# Side-chain swaps in a minibinder against a DUF2202 protein

Target, a DUF2202 domain-containing protein from the Terrabacteria group: MQTQLDALPKATLTADERAGLLWMREEEKLAHDVYVALDAKWNLQVFDNIAGAEQTHGDAVKLLLDRYGIADPAAGEAVGTFSNPELQALYTSLVEQGSTSLVSALTVGATIEDLDLADLQARTTTTPDIALVYSNLERGSRNHMRAFTMQLSRNGATYTPTHITQAAYDAIVAGNMEHGPLG

Starting binder, 70 residues: SKSRYERPVDFLLNSQFGLVDAAGLSAAKAKSAKDKMRAKGEKYAKGEHTPENFYKMFLEMKAILAEAKK

The predicted pose of the binder on its target:
């Protein structure tokens, strides 16, 4: 990833682009930490694999933060610890919910990916380095949604999206796993 | 675009709606539960944003789901 970024121009970021980098960094850490906790509870390969992918996604956003001299909002935070007190409360709530049953754990996963996809789609940009990172994150999140949907189906459950459209969700889950550097 | 504090409510609501959909409720009961949960989210958004009030909101949504499943 760093080599690909080095080949791209830096831009003057808009306020929205800067805010997006900050939020995506926190969102990827939240996803990672929730999946680590749910893997610890359920010992299921889907959580372990996707937690690893979320670490890679968070690291890619951090490369952009470093590139633009933006302080990392997740700096110094241990797994399961958040400086933002609402994110801390959210983490606690999602882990508690996902700990009640395997279906609830998989549903938490799908809901995180739903919002992650919606945030990435809302932040479409022509800024080349951001677009490169976000397109790779979106591909990875499409694969995560496919995996959680498959696991839900195997457990007799379904997911109904609330942030991405039903048409977008249907297209994602009808497709095959995608390949790429972050995904 | 939403503030960072409004976004955590969206995550919580989305996770609760997923549980409602997984619960096998009638369409009327599912809608009623989601409407009640949405109202709790709106109340939090207009009130004092503290981690204690956020967790209280979660417990209220959890209770709404439990009642709907009876």
């Amino acid at each position: 990833m760093q080599t690909q970024l080095d080949a791209l121009p830096k831009a003057t970021l808009t306020a929205d682009e800067r805010a997006g980098l900050l939020w995506m960094r926190e969102e990827e850490k939240l996803a990672h930490d929730v999946y680590v906790a749910l893997d610890a509870k359920w010992n299921l390969q889907v959580f372990d694999n996707i937690a690893g992918a979320e670490q890679t996604h968070g690291d890619a956003v951090k490369l952009l933060l470093d590139r633009y001299g933006i302080a990392d909002p997740a700096a110094g935070e241990a797994v399961g610890t958040f400086s933002n007190p609402e994110l801390q409360a959210l983490y606690t709530s999602l882990v508690e919910q996902g700990s009640t049953s395997l279906v609830s754990a998989l549903t938490v996963g799908a809901t995180i990916e739903d919002l992650d996809l919606a945030d990435l789609q809302a932040r479409t940009t022509t800024t080349p380095d951001i677009a490169l990172v976000y397109s790779n994150l979106e591909r990875g999140s499409r694969n995560h949604m496919r995996a959680f949907t498959m696991q839900l189906s195997r457990n007799g459950a379904t997911y109904t999206p609330t942030h991405i459209t039903q048409a977008a969700y249907d297209a994602i889950v009808a497709g095959n796993m995608e390949h790429g550097p972050l995904g | 675009s939403k503030s960072r504090y409004e976004r955590p409510v969206d995550f919580l609501l989305n996770s609760q709606f997923g549980l409602v959909d997984a619960a096998g409720l009638s369409a009327a009961k599912a809608k009623s539960a989601k409407d009640k949960m949405r109202a709790k989210g709106e109340k939090y958004a207009k009130g004092e944003h503290t981690p204690e009030n956020f967790y209280k909101m979660f417990l209220e949504m959890k209770a709404i789901l439990a009642e709907a499943k009876k």

The target site is mostly helical, with nonpolar W23, L90 and L115 alongside polar Q97 and acidic E86, E96 and D119. The binder meets it mainly through helices 1 and 3. All structures and effects on binding are computed, not measured.

Each trial is compared with the baseline, the best design so far. Swapped residues belong to the binder, and their contact partners to the target.

## 1. F17P and P51D

F17 in helix 1 rests on target T162, and P51 in helix 3 on P85. Following these swaps, the complex shows greatly impaired predicted binding, with no reliable pose. Proline may disrupt helix 1, or aspartate may be repelled by target E86.

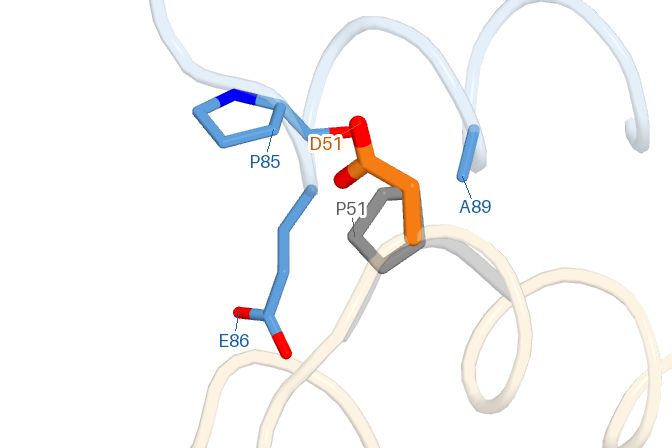
P51D laid onto the baseline pose near P85, E86 and A89, with the old side chain gray, the new one orange and target residues blue. In every panel, a dashed line is a polar contact in that particular model; the text follows the consensus of the predictions, so the two can differ.

## 2. G18A and Y55W

G18 in helix 1 grazes target T107, while Y55 in helix 3 packs against and hydrogen-bonds to E96. With both swaps in place, the binder is expected to bind worse. A18 reaches Y159, and W55 lies on T92, S93 and E96 without the hydrogen bond. That loss or crowding at position 18 could be responsible.

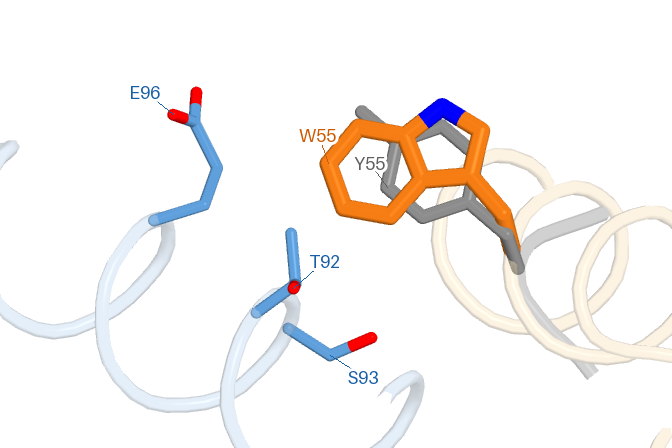
Y55W beside target T92, S93 and E96.

## 3. G18S

This swap alone replaces the glycine near target T107. The variant is predicted to be strongly detrimental. S18 meets Y159, and binder L19 loses target S104. In this pose, even a small side chain may push the helix out of place.

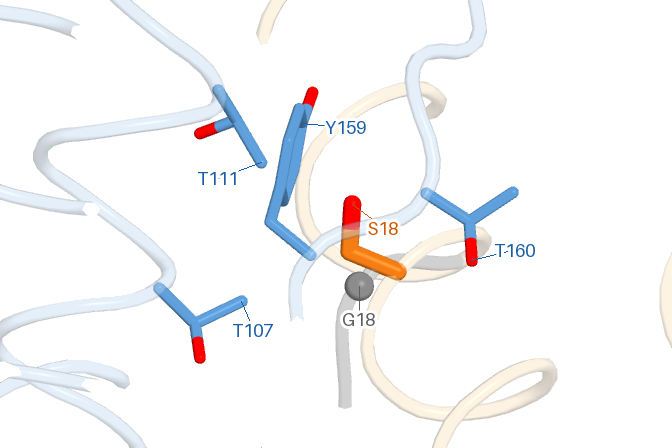
G18S among target T107, T111, Y159 and T160.

## 4. L12I and G18K

L12 in helix 1 brushes target L90 and S93, and G18 brushes T107. The pair makes modelled binding much weaker and leaves the pose unresolved. Lysine probably crowds position 18, though isoleucine, a poorer helix former than leucine, may contribute.

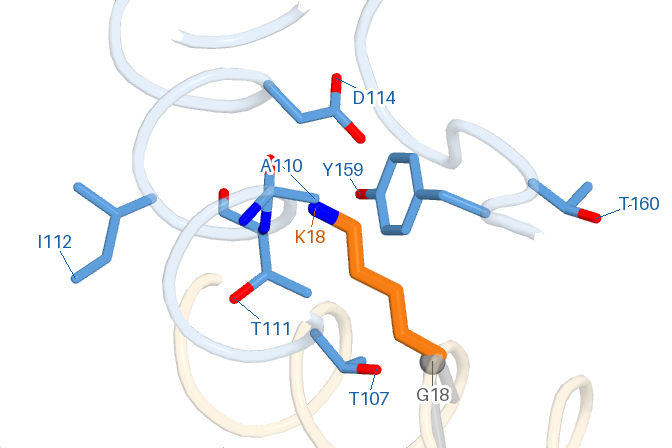
G18K laid onto the baseline pose near target T107, T111 and Y159.

## 5. S15N, L19N and H49R

In helix 1, S15 hydrogen-bonds to target Q97, and L19 lies against Q97 and S104. Loop residue H49 skims E86. Following the three swaps, predicted binding falls sharply, and no dependable pose emerges. The asparagines may spoil the fit around Q97, but no swap is isolated.

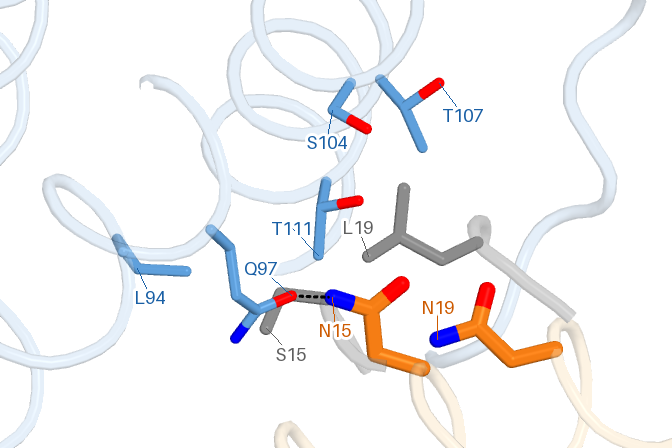
S15N and L19N near target L94, Q97 and S104.

## 6. F58M

F58 in helix 3 covers target S93, E96 and Q97. With methionine there, the binder is expected to bind far worse and has no settled pose. A flexible chain probably cannot replace the ring's broad, rigid surface.

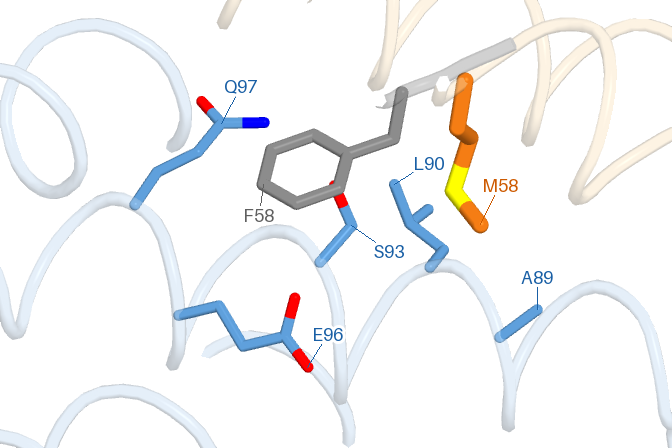
F58M near target S93, E96 and Q97.

## 7. N14D

N14 in helix 1 hydrogen-bonds to target Y159, T162 and the T111 backbone, and touches L115 and H163. The variant is predicted to be strongly beneficial and becomes the baseline.

The pose shifts, and D14 hydrogen-bonds to T162 and H163, plausibly because carboxylate is a strong acceptor for hydroxyl and imidazole groups. Binder F11 trades target W23 and E27 for L94 and T111, and binder R7 gains L115, so repositioning may also help.

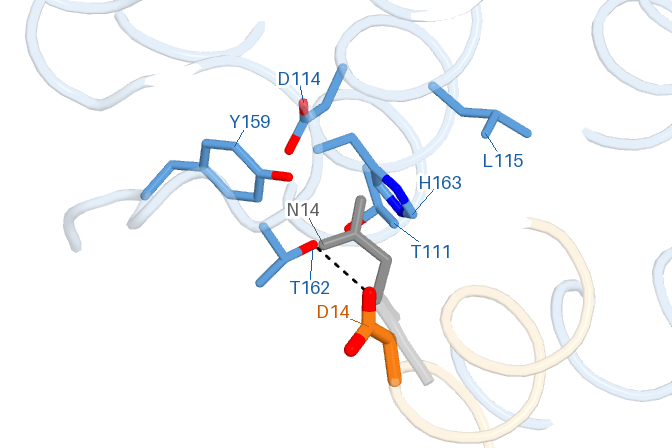
N14D among target T111, Y159, T162 and H163.

## 8. G18S

In the new baseline, G18 lightly touches target Q97. Serine makes modelled binding much weaker. The pose moves again as S18 hydrogen-bonds to T111 and meets Y159. Binder D14 loses its bond to target T162, and binder R7 its salt bridge to D119, losses that likely outweigh the gains.

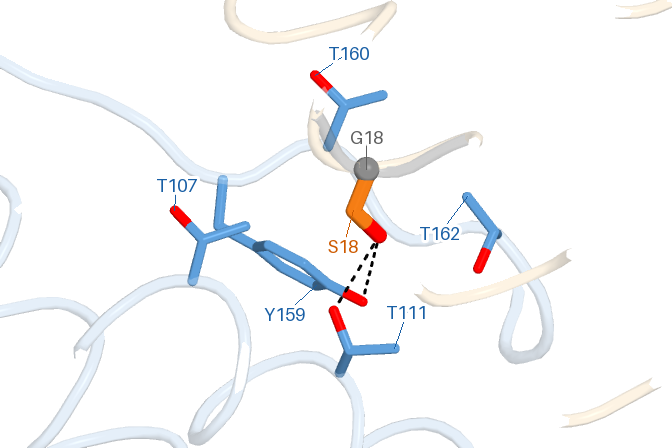
G18S near target T111, Y159 and T162, with the old binder laid onto the new pose.

## 9. R7Y and L12I

In helix 1, R7 forms a salt bridge with target D119 and rests on L115, while L12 contacts L90. Following both swaps, predicted binding is severely impaired, with no reliable pose. Losing the charge pair is a plausible cause, although L12I may share the blame.

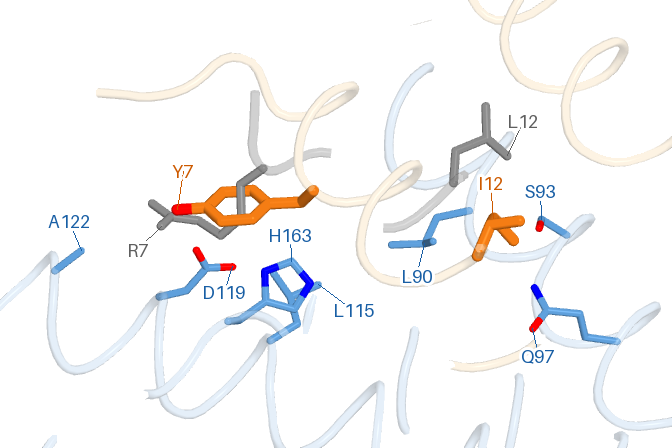
R7Y and L12I near target L90, L115 and D119.

## 10. K62R

K62 in helix 3 forms a salt bridge with target E96. With arginine in place, the binder is expected to bind about the same, and the baseline stays. R62 keeps the bridge, suggesting that either positive side chain serves.

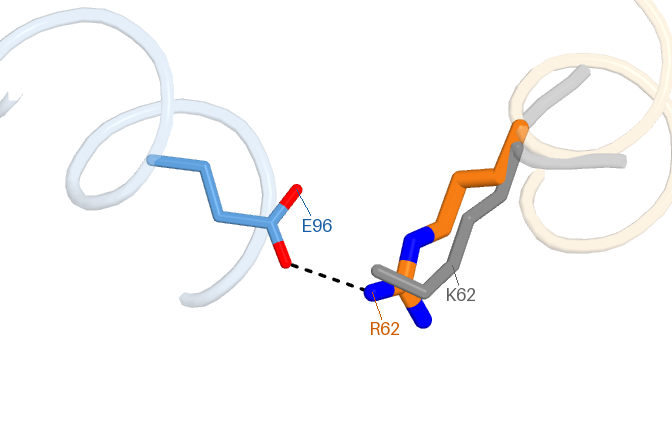
K62R opposite target E96.

## 11. K62E

This swap reverses the charge of the lysine paired with target E96. The variant is predicted to be highly detrimental, and its pose is uncertain. Facing carboxylates probably turn attraction into repulsion.

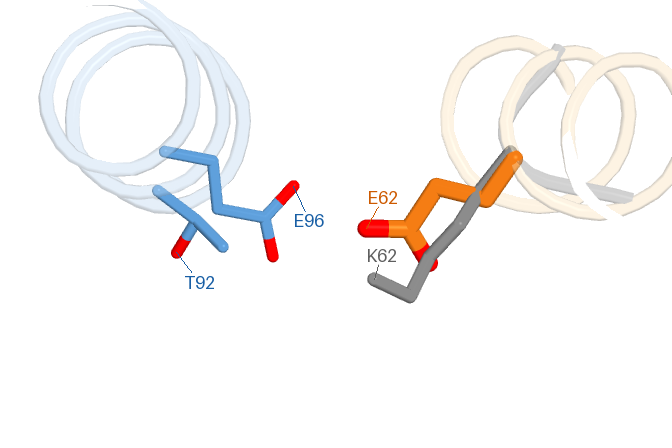
K62E laid onto the baseline pose near target T92 and E96.

## 12. F11L and K62R

F11 in helix 1 sits against target L90, L94, T111, I112 and L115, while K62 pairs with E96. The swaps improve modelled binding, and both are carried forward.

L11 retains L90, L94 and L115, and R62 keeps the salt bridge. Because K62R alone changes little, F11L is the likely source of the gain. Leucine may fit this nonpolar patch more comfortably despite touching less of it.

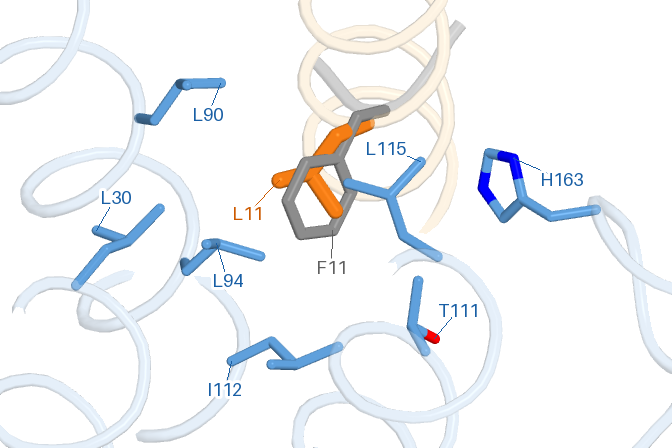
F11L among target L90, L94, I112 and L115.

## 13. L12P, Y55K and R62M

L12 grazes target L90 and S93, Y55 now lies on P85 and A89, and R62 pairs with E96. Following these swaps, predicted binding drops steeply, with no dependable pose. A proline within helix 1, a lost aromatic ring or a lost positive charge could each account for it.

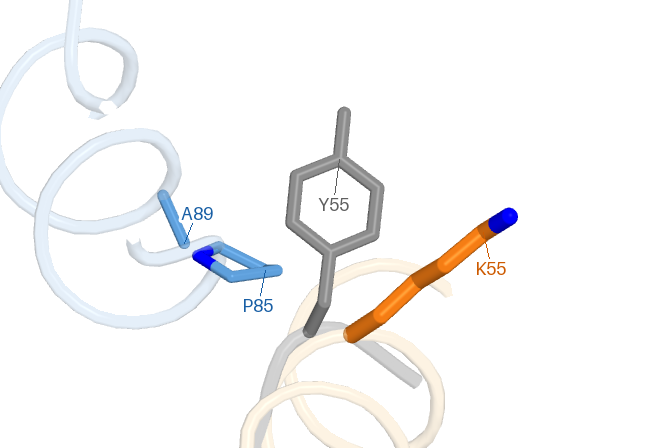
Y55K laid onto the baseline pose near target P85 and A89.

## 14. A28S

A28 in helix 2 has no persistent target contact. With serine there, expected binding is essentially unchanged, and the swap is not kept. S28 also stays clear of the target, which probably explains the indifference.

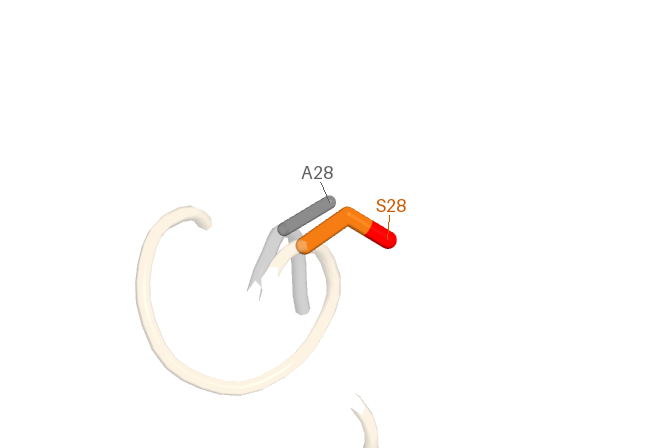
A28S, with no target residue close enough to be drawn.

## 15. P8Y, G18S and E42K

P8 in helix 1 rests on target W23, G18 skims Q97, and E42 in helix 2 has no lasting contact. The variant is predicted to be beneficial, and all three swaps enter the baseline.

Y8 hydrogen-bonds to W23, E27 and D119 and packs against W23, L90 and L115. Its ring and hydroxyl seem suited to this mixed nonpolar and acidic patch. S18 now hydrogen-bonds to Q97 instead of pressing on Y159, while K42 remains off the interface. Binder R4 gains a salt bridge to target E86, and binder D14 loses its bond to T162.

No swap is isolated, but serine's effect at position 18 appears to depend on the surrounding sequence and pose.

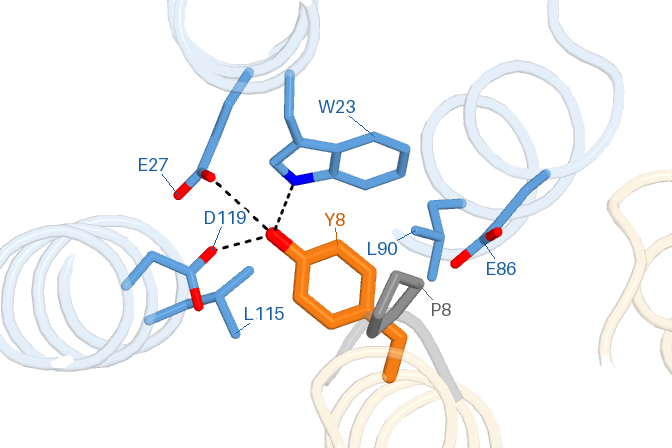
P8Y among target W23, E27, L90, L115 and D119.

## 16. P51R and E52V

In helix 3, P51 sits on target N84 and P85, and E52 brushes P85. The pair weakens modelled binding. R51 keeps those contacts and adds a salt bridge to E86, while V52 still only brushes P85. However, binder Y8 moves toward target E86 and L87, losing its packing on W23 and its bond to D119, which may cost more than the bridge gains.

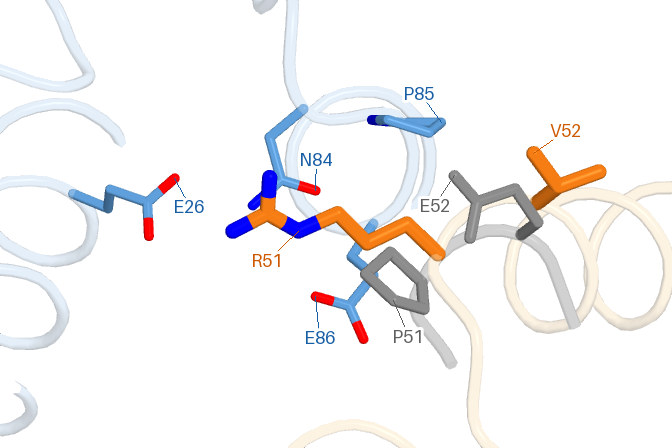
P51R and E52V near target N84, P85 and E86.

## 17. Y8F, L11D and R62Q

Y8 hydrogen-bonds to target W23, E27 and D119, L11 lies on L90 and L115, and R62 pairs with E96. Following the three swaps, predicted binding is far poorer, and the pose is unresolved. Removing the hydroxyl, placing a charge among leucines and breaking the salt bridge are all plausible causes.

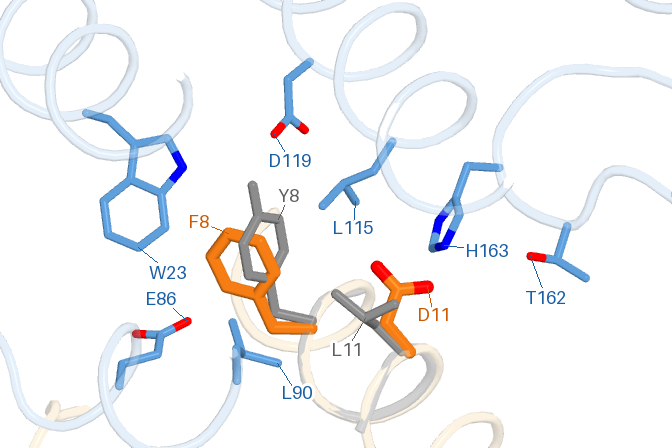
Y8F and L11D laid onto the baseline pose near target W23, L90, L115 and D119.

## Final design and target preferences

The best design comes from trial 15 and carries P8Y, F11L, N14D, G18S, E42K and K62R. It has a confidently modelled interface and is predicted to bind far better than the start.

Final sequence: SKSRYERYVDLLLDSQFSLVDAAGLSAAKAKSAKDKMRAKGKKYAKGEHTPENFYKMFLEMRAILAEAKK

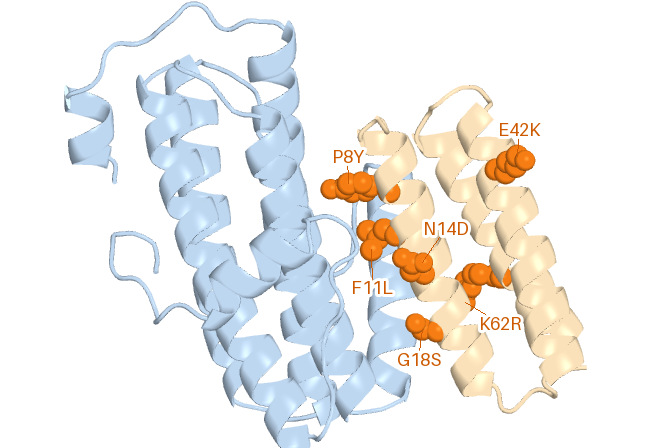
The final complex, with the target pale blue, the binder pale orange and side chains that differ from the start as orange spheres.

On helix 1, the predictions favor leucine at position 11 against target L90 and L115, and a design with tyrosine at 8 reaching W23, E27 and D119. Binder S15, Q16 and S18 supply hydrogen bonds to target S93 and Q97. Aspartate at 14 brings a large predicted gain, although its contacts do not persist in the final pose.

On helix 3, the favored design lays P51 and aromatic F54, Y55 and F58 along the target stretch from N84 to S93. Positive residues meet the target's acids: R4 with E86, R7 with D119, and arginine or lysine at 62 with E96.

The predictions argue against an acid at 62, methionine at 58 and a side chain at 18 that presses on target Y159. Combined swaps also suggest, less firmly, avoiding new prolines in helix 1, a charge at 11 and added contacts that displace binder Y8.